Researcher: A serine at the very end of the chain marks this site on archaeal translation initiation factor 1A. The binder is a nanobody, numbered sequentially rather than by an antibody scheme.

Target: MGKNEGRTHDSRRGAPVSYQTKMPNNGEVVGRVSKIVGSTRFLVDCSDGNQRLCIIPGRLRRRFWIKENDVVLVKPWSVQANERGDIVWRYSLMDISKLKNMNMIS

Starting nanobody: EVQLVESGGRLVRTGGSLRLSCAASGFTSSIKMIGWFRQAPGKEREVVAAITWRAGFTWHADFVKGRFTISRDNAKNTVYLQMNSLKPEDTAVYYCAARVSSGSGYGPEFFGYWGQGTQVTVSS

A model of the two together, with the target as the first chain:
């Protein structure tokens, strides 16, 4: 559940204690970047067991610097959905800690 | 071919704990996901928990959340199910299974390789 606090507190530092980790919806999956394969292309090992060749749109690339082992949110494409997807979010270290505490990462 | 061998099932008391092991061998690089399933007498086989082979993402069925934890040790090609706060309704044969195919389901129909099963019995 996102409060307006998430939008009004969109600063990189000092996130409030009630900050909400973005969770997958609408067919999204979580993934870990296993390899950078191009300037906008990444190989991602996803939470459903599929490895996907993912792209990041230019708007989001300016917002996120994606590197190996980052944990990301992936929207599978409607075609080749098990093989391809878009990176739509990058999780912070705080978000990764919450995912671990929720037993989503071993 | 992938081979799976479960171990660790035994009789335990209500409230007790137990750790199951699933040793994988053969062409383990093909594994995408390992799942733990259980089947009580007269019931259908049901998924308990799953873990992705390479990245270690986990999923747990709602009826075991907070009590069971799946984990892996890829150096040993072994997946574990830590079972805490056991109840008599957890009594079942527990199976590990491997999915090597693409997809996103947790049903037994998506898993092509199965172990022989290990019996867990929880007494009052």
């Amino acid at each position: 559940m996102g409060k307006n606090e998430g939008r009004t507190h969109d600063s990189r530092r000092g996130a409030p204690v009630s900050y909400q980790t973005k969770m997958p919806n609408n067919g999204e999956v979580v993934g870990r970047v296993s390899k950078i394969v191009g300037s906008t292309r990444f190989l991602v090992d996803c939470s459903d067991g599929n490895q996907r060749l993912c792209i990041i749109p230019g708007r989001l690339r300016r917002r996120f610097w994606i590197k190996e082992n980052d944990v990301v949110l992936v929207k599978p494409w409607s075609v080749q959905a098990n093989e391809r997807g878009d990176i739509v979010w990058r999780y912070s270290l705080m978000d990764i800690s919450k995912l671990k505490n929720m037993n989503m990462i071993s | 071919e992938v081979q799976l061998v479960e171990s660790g099932g035994r009789l335990v008391r209500t409230g007790g704990s137990l750790r199951l092991s699933c040793a994988a061998s053969g062409f383990t690089s093909s594994i995408k996901m390992i799942g733990w399933f259980r089947q009580a007498p007269g019931k259908e086989r049901e998924v308990v928990a799953a873990i992705t082979w390479r990245a270690g993402f986990t999923w747990h069925a709602d009826f075991v959340k907070g009590r069971f934890t799946i984990s892996r040790d890829n150096a040993k090609n072994t997946v574990y199910l830590q079972m805490n706060s056991l109840k008599p309704e957890d009594t079942a044969v527990y199976y590990c299974a491997a999915r090597v195919s693409s997809g996103s389901g947790y049903g037994p129909e998506f898993f092509g390789y199965w172990g022989q099963g290990t019996q867990v019995t929880v007494s009052s």

Modeller: All structures and outcomes here are computed, and none has been checked by experiment. At the start, the binder's CDR2 lays F57 against target V30, G31, R32, C46, S47 and I105, while binder G56 and T58 hydrogen bond to the target's tail. Binder R54 forms a salt bridge with target D45, and R99 in CDR3 bonds to the backbone of target D48. Each candidate is compared with the reference, the best design so far.

Researcher: What does M33Y/G103T do?

Modeller: It ranks far lower. In the reference, M33 in CDR1 rests on target D48, and the backbone of G103 in CDR3 bonds to target N50. Both changes add bulk, but the candidate cannot be placed reliably, and neither can be blamed alone.

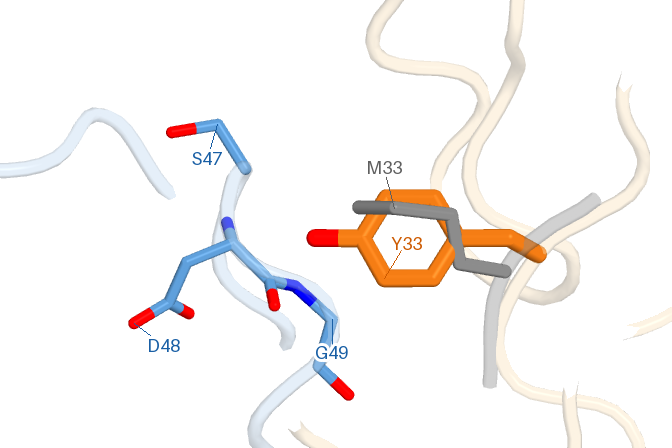
M33Y near target S47, D48 and G49, with the old side chain gray, the new one orange and target residues blue. Throughout, dashed lines are the polar contacts of just the one model drawn; a bond that most other predictions lack is treated as absent in the text.

Researcher: And F57R/G103A?

Modeller: The calculation strongly disfavors it. Arginine puts a charge where the binder's phenyl ring meets a largely nonpolar patch, which plausibly hurts. There is no dependable pose, though, and the alanine's part is not separated.

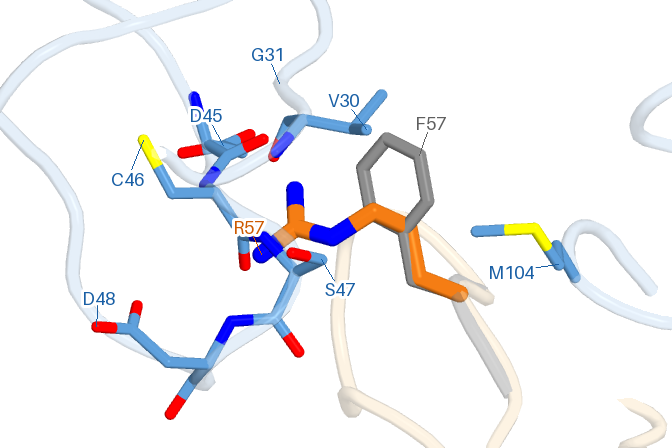
F57R overlaid on the reference pose, near target V30, C46 and S47.

Researcher: What about K32R/G112A?

Modeller: This ranks higher and becomes the reference. Binder K32 in CDR1 grazes target G49 and N50, and arginine also reaches Q51. Binder position 112 has no stable contact either way. Elsewhere, binder A55 settles against target R32, while binder T52, S102 and S104 lose packing on target G49, N82 and D48, respectively. These shifts do not show which change helps.

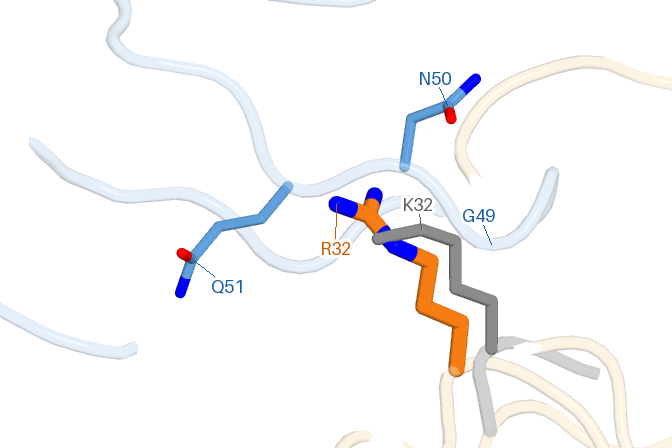
K32R beside target G49, N50 and Q51.

Researcher: How does A55D/R99Y fare?

Modeller: It is predicted to be very harmful. Binder A55 lies against target R32, with target D45 nearby to possibly repel an aspartate. Tyrosine may also fail to copy the bond from binder R99 to the target D48 backbone. Without a credible pose, both ideas remain inferences.

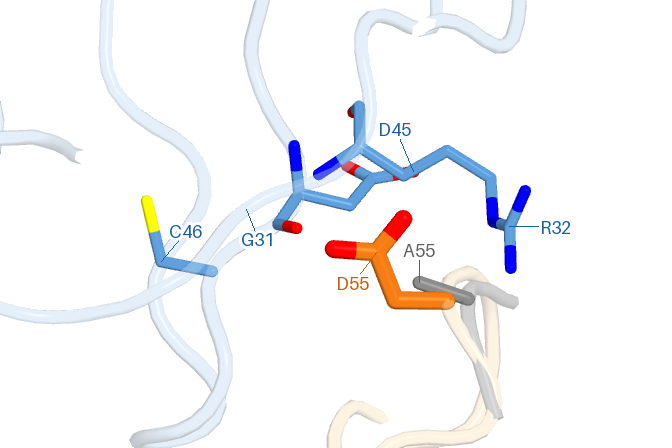
A55D overlaid on the reference pose, near target R32 and D45.

Researcher: What if the binder takes R32K, keeping A112?

Modeller: That is inferior by the score. Lysine brushes only target G49, giving up the light contacts with N50 and Q51. This isolates a benefit of arginine, perhaps because its broad guanidinium group suits that polar edge.

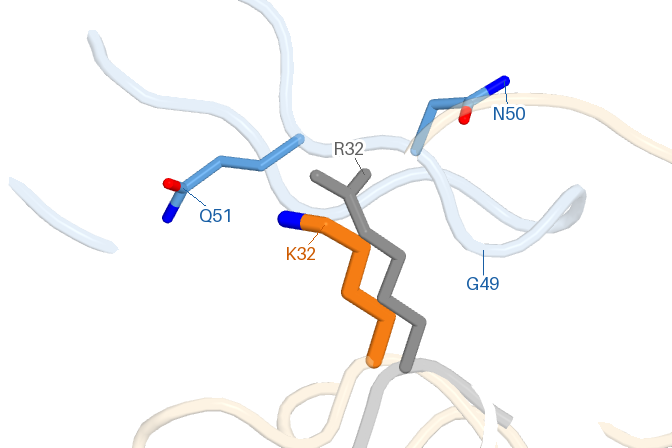
Binder R32K beside target G49, N50 and Q51.

Researcher: And F57V alone?

Modeller: It is predicted to diminish binding sharply. The reference's ring spans target V30, G31, R32, C46, S47, V71 and I105, and with valine no convincing complex emerges. Being hydrophobic is apparently insufficient, since a short, branched side chain probably cannot cover the patch.

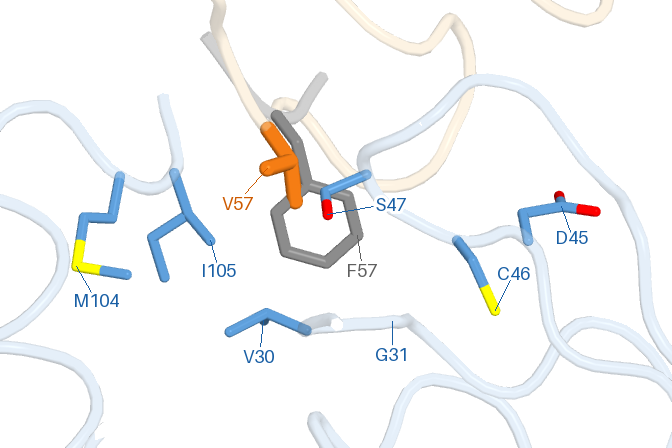
F57V among target V30, C46, S47 and I105.

Researcher: What does G103Y give?

Modeller: It ranks lower. The backbone bond to target N50 survives, and binder S104 even gains a hydrogen bond to target N82, so the contacts do not explain the drop.

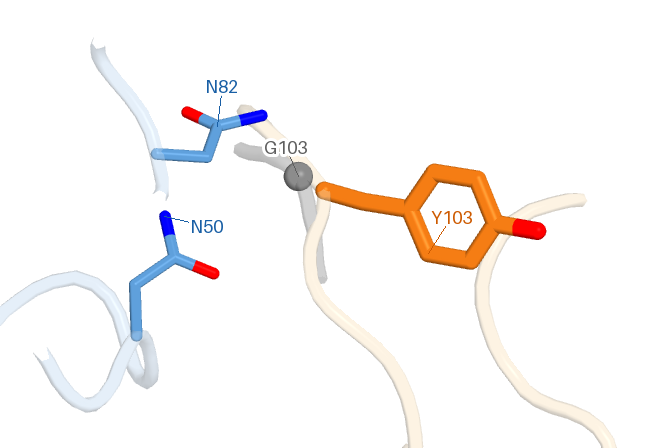
G103Y beside target N50 and N82.

Researcher: How about F57D/G103L?

Modeller: It is far inferior by the score, and its placement is uncertain. Aspartate removes the ring and would be costly to strip of water against target V30 and I105. Leucine, at the position bonding to target N50, may contribute too.

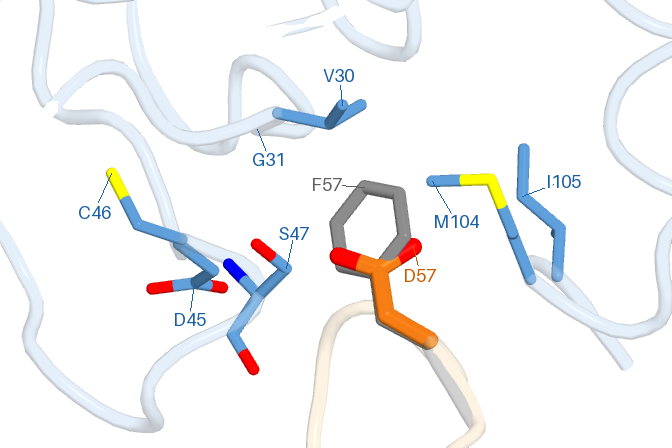
F57D overlaid on the reference pose, near target V30, C46 and I105.

Researcher: What happens with Y106R in CDR3?

Modeller: It is predicted to be harmless but no improvement, so it is not kept. The tyrosine's glancing contact with target S47 disappears, and binder S104 regains packing on target D48. The tyrosine seems to contribute little.

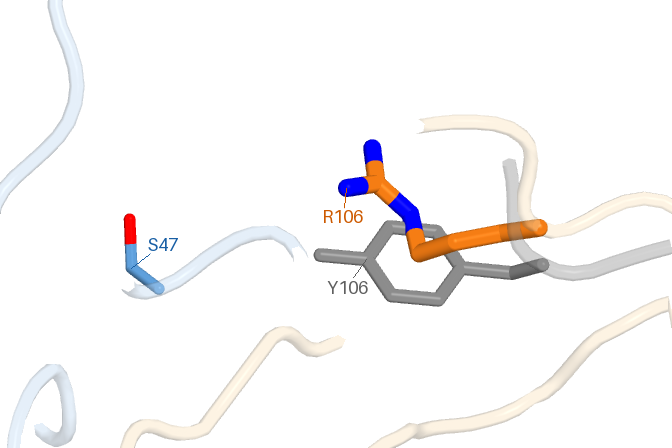
Y106R near target S47.

Researcher: And A55S?

Modeller: The ranking hardly moves, and alanine stays. Serine retains the backbone hydrogen bond to target R32 but leans on target D45 instead of R32, apparently an even exchange for these small side chains.

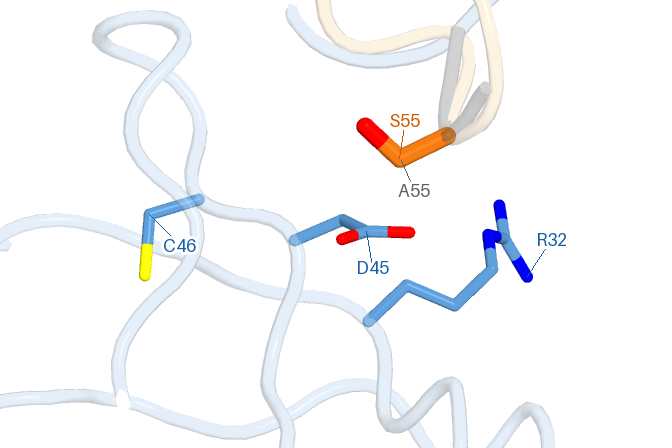
A55S beside target R32, D45 and C46.

Researcher: What about G56F/Y106E?

Modeller: The calculation is indifferent, so neither is carried forward. Binder position 56 bonds to target S106 backbone to backbone, which phenylalanine preserves. Glutamate loses the faint contact with target S47, again suggesting that it matters little.

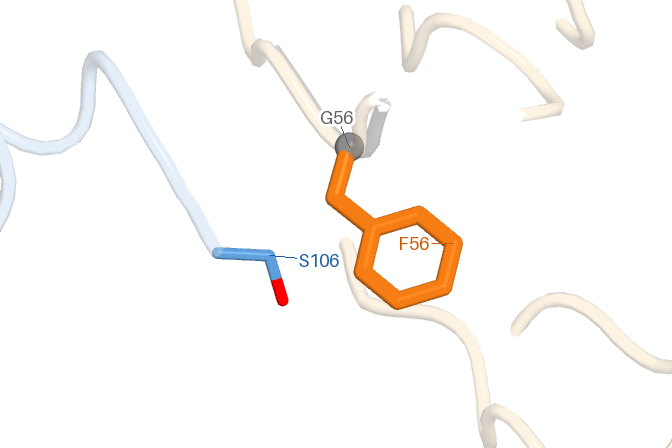
G56F beside target S106.

Researcher: And G56R?

Modeller: It is predicted to boost binding and joins the reference. The backbone bond to target S106 is the same as before, so the contacts offer no clear cause. Because S106 ends the target chain, attraction between arginine and the terminal carboxylate is one possibility.

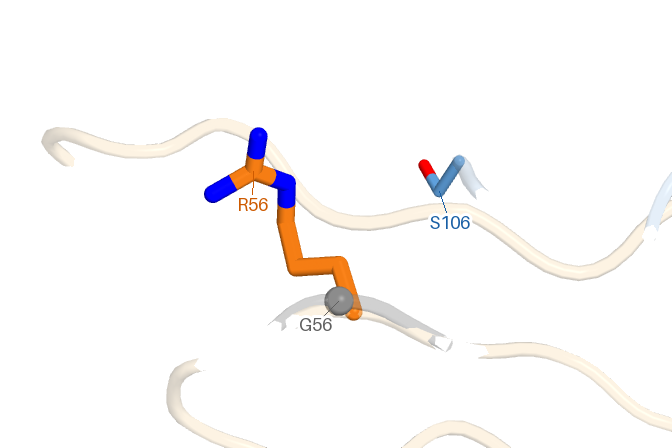
G56R beside target S106.

Researcher: How does T52I/F57P/S102L do?

Modeller: It ranks much lower, with no trustworthy pose. In the reference, binder T52 rests on target S47, and binder S102 skims target N50, N82 and E83. Proline both removes the aromatic ring and constrains the CDR2 backbone, making it a likely cause, though not an isolated one.

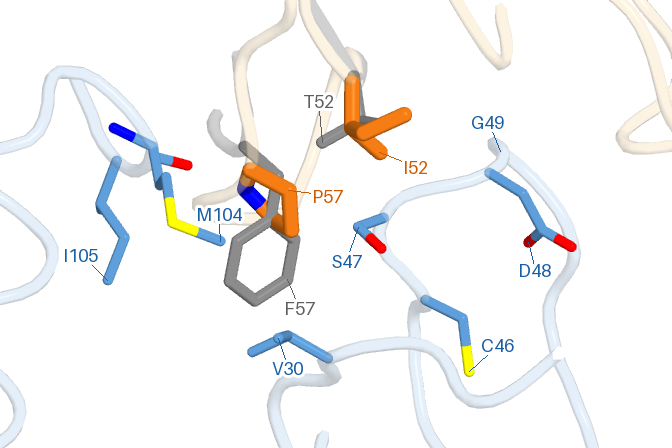
F57P and T52I overlaid on the reference pose, near target V30, S47 and I105.

Researcher: What of R32L/A55T/F57H?

Modeller: This candidate is heavily disfavored and finds no settled position. Histidine is aromatic, but smaller and more polar than phenylalanine, so it may suit target V30 and I105 poorly. The binder also loses its useful R32 and gains a branched residue against target R32, which leaves the blame unresolved.

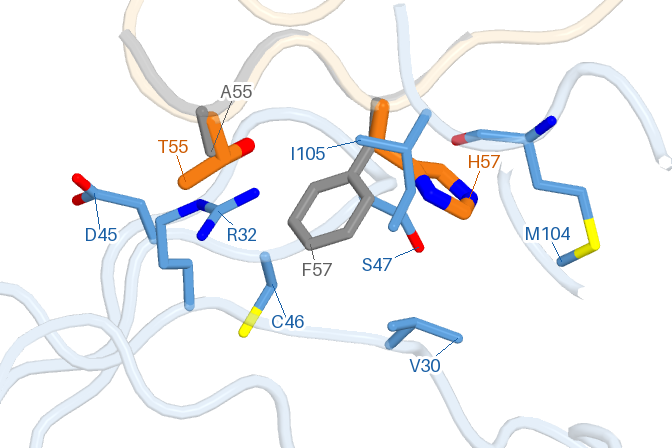
F57H and A55T overlaid on the reference pose, near target V30, R32, D45 and I105.

Researcher: And T52N/G103T?

Modeller: The pair is predicted to be very harmful. Yet asparagine stays against target S47 and adds a bond to the C46 backbone, while the threonine's backbone bonds to target N82 as well as N50. Binder A55 and R99 also gain hydrogen bonds. Binder F57, however, loses its packing on target C46, so the extra polar contacts may not repay a less well seated ring.

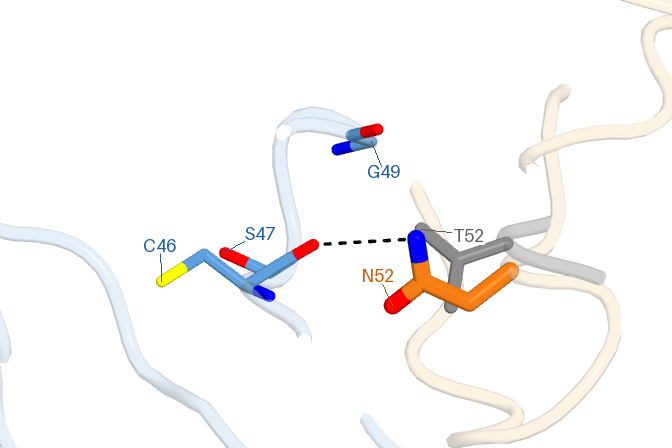
T52N beside target C46, S47 and G49.

Researcher: What does V100L/G103A/Y106R do?

Modeller: It is favored by the calculation, and all three changes enter the reference. Binder position 100 still has no lasting contact, alanine keeps the backbone bond to target N50, and arginine drops the light touch on target S47. The gain is a hydrogen bond from binder R99 to target N50. A subtly reshaped CDR3 could explain that, but no single change can take the credit.

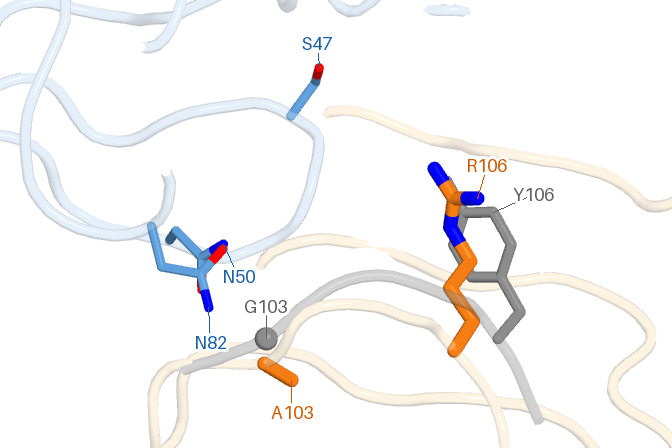
G103A and Y106R with target S47, N50 and N82.

Researcher: How about R54L/R99S?

Modeller: Predicted binding is greatly diminished, and no reliable pose remains. Leucine cannot form the salt bridge with target D45, and serine is probably too short to reach target D48, G49 and N50 as arginine does. Either loss could matter.

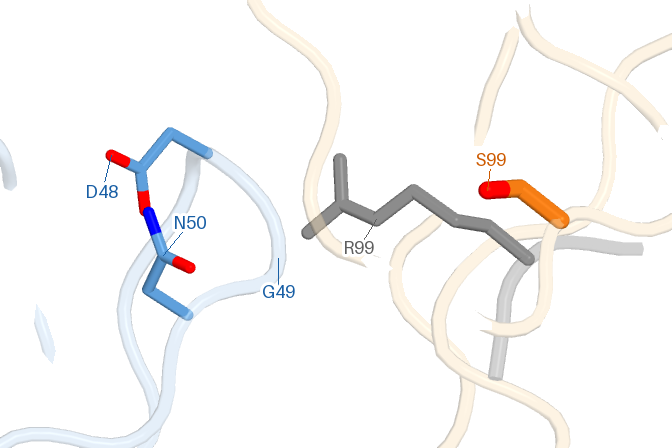
R99S near target D48, G49 and N50.

Researcher: And R32S/T58F/R99H?

Modeller: It ranks far below the reference. The binder shifts, and F58 still lies on target S106 but lacks threonine's bonds to the backbone of target N103 and M104. Binder H99 holds no steady contact. Binder S32 now rests on target G49, while binder R56 trades its side-chain contacts with target S106 for target R32, which binder A55 leaves. Loosening the hold on both tail and loop probably explains the fall.

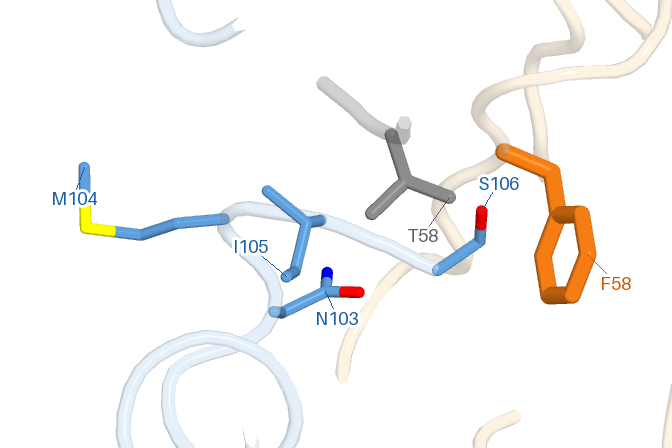
T58F beside target N103, M104, I105 and S106.

Researcher: What about R99K/S102D?

Modeller: The calculation disfavors it by a wide margin. Lysine only grazes target D48, losing arginine's bonds to D48, G49 and N50. The backbone of binder D102 gains a bond to target N50 as binder A103 loses its own. Positive charge alone seems not to replace arginine's multiple hydrogen bond donors, although the aspartate may share the blame.

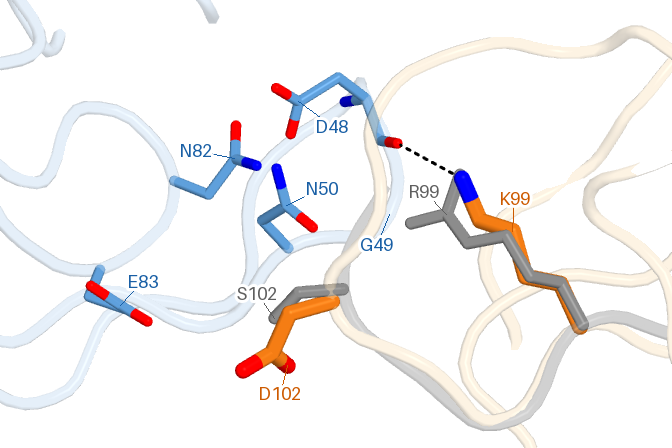
R99K and S102D near target D48, G49, N50, N82 and E83.

Researcher: Which design comes out best overall?

Modeller: The one carrying K32R/G56R/V100L/G103A/Y106R/G112A. It ranks far above the start, and its interface is predicted with confidence.

Final nanobody: EVQLVESGGRLVRTGGSLRLSCAASGFTSSIRMIGWFRQAPGKEREVVAAITWRARFTWHADFVKGRFTISRDNAKNTVYLQMNSLKPEDTAVYYCAARLSSASGRGPEFFAYWGQGTQVTVSS

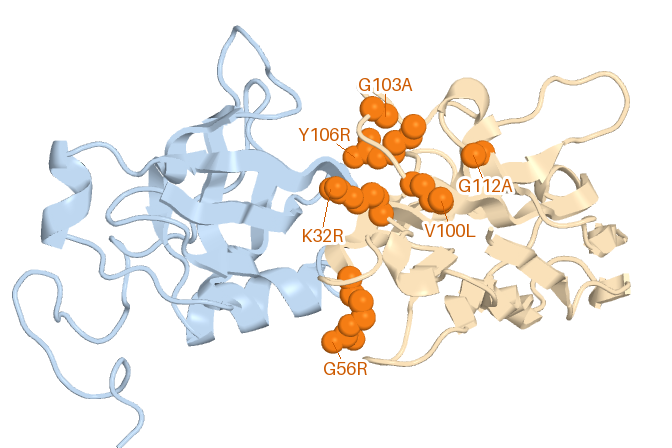
The final complex, with the target pale blue, the binder pale orange and side chains that differ from the start as orange spheres.

Researcher: So what does this target want from a binder?

Modeller: The predictions favor phenylalanine at binder position 57, covering the patch around target V30, V71 and I105. They also favor arginine at 99, bonding to the target's D48 to N50 stretch, although its replacements always come with other changes. Around these, the favored binder keeps R54 paired with target D45, T52 on target S47, M33 on target D48 and T58 bonded to the target's tail, none of them varied alone.

Arginine is individually supported at binder position 32, by the target's polar edge, and at 56, where it packs against and bonds to target S106 in the final model. Small residues suit binder positions 55 and 103, while 106 tolerates either charge. The predictions argue against shrinking or charging the residue at 57, bulk at 103, and trading established packing for extra hydrogen bonds.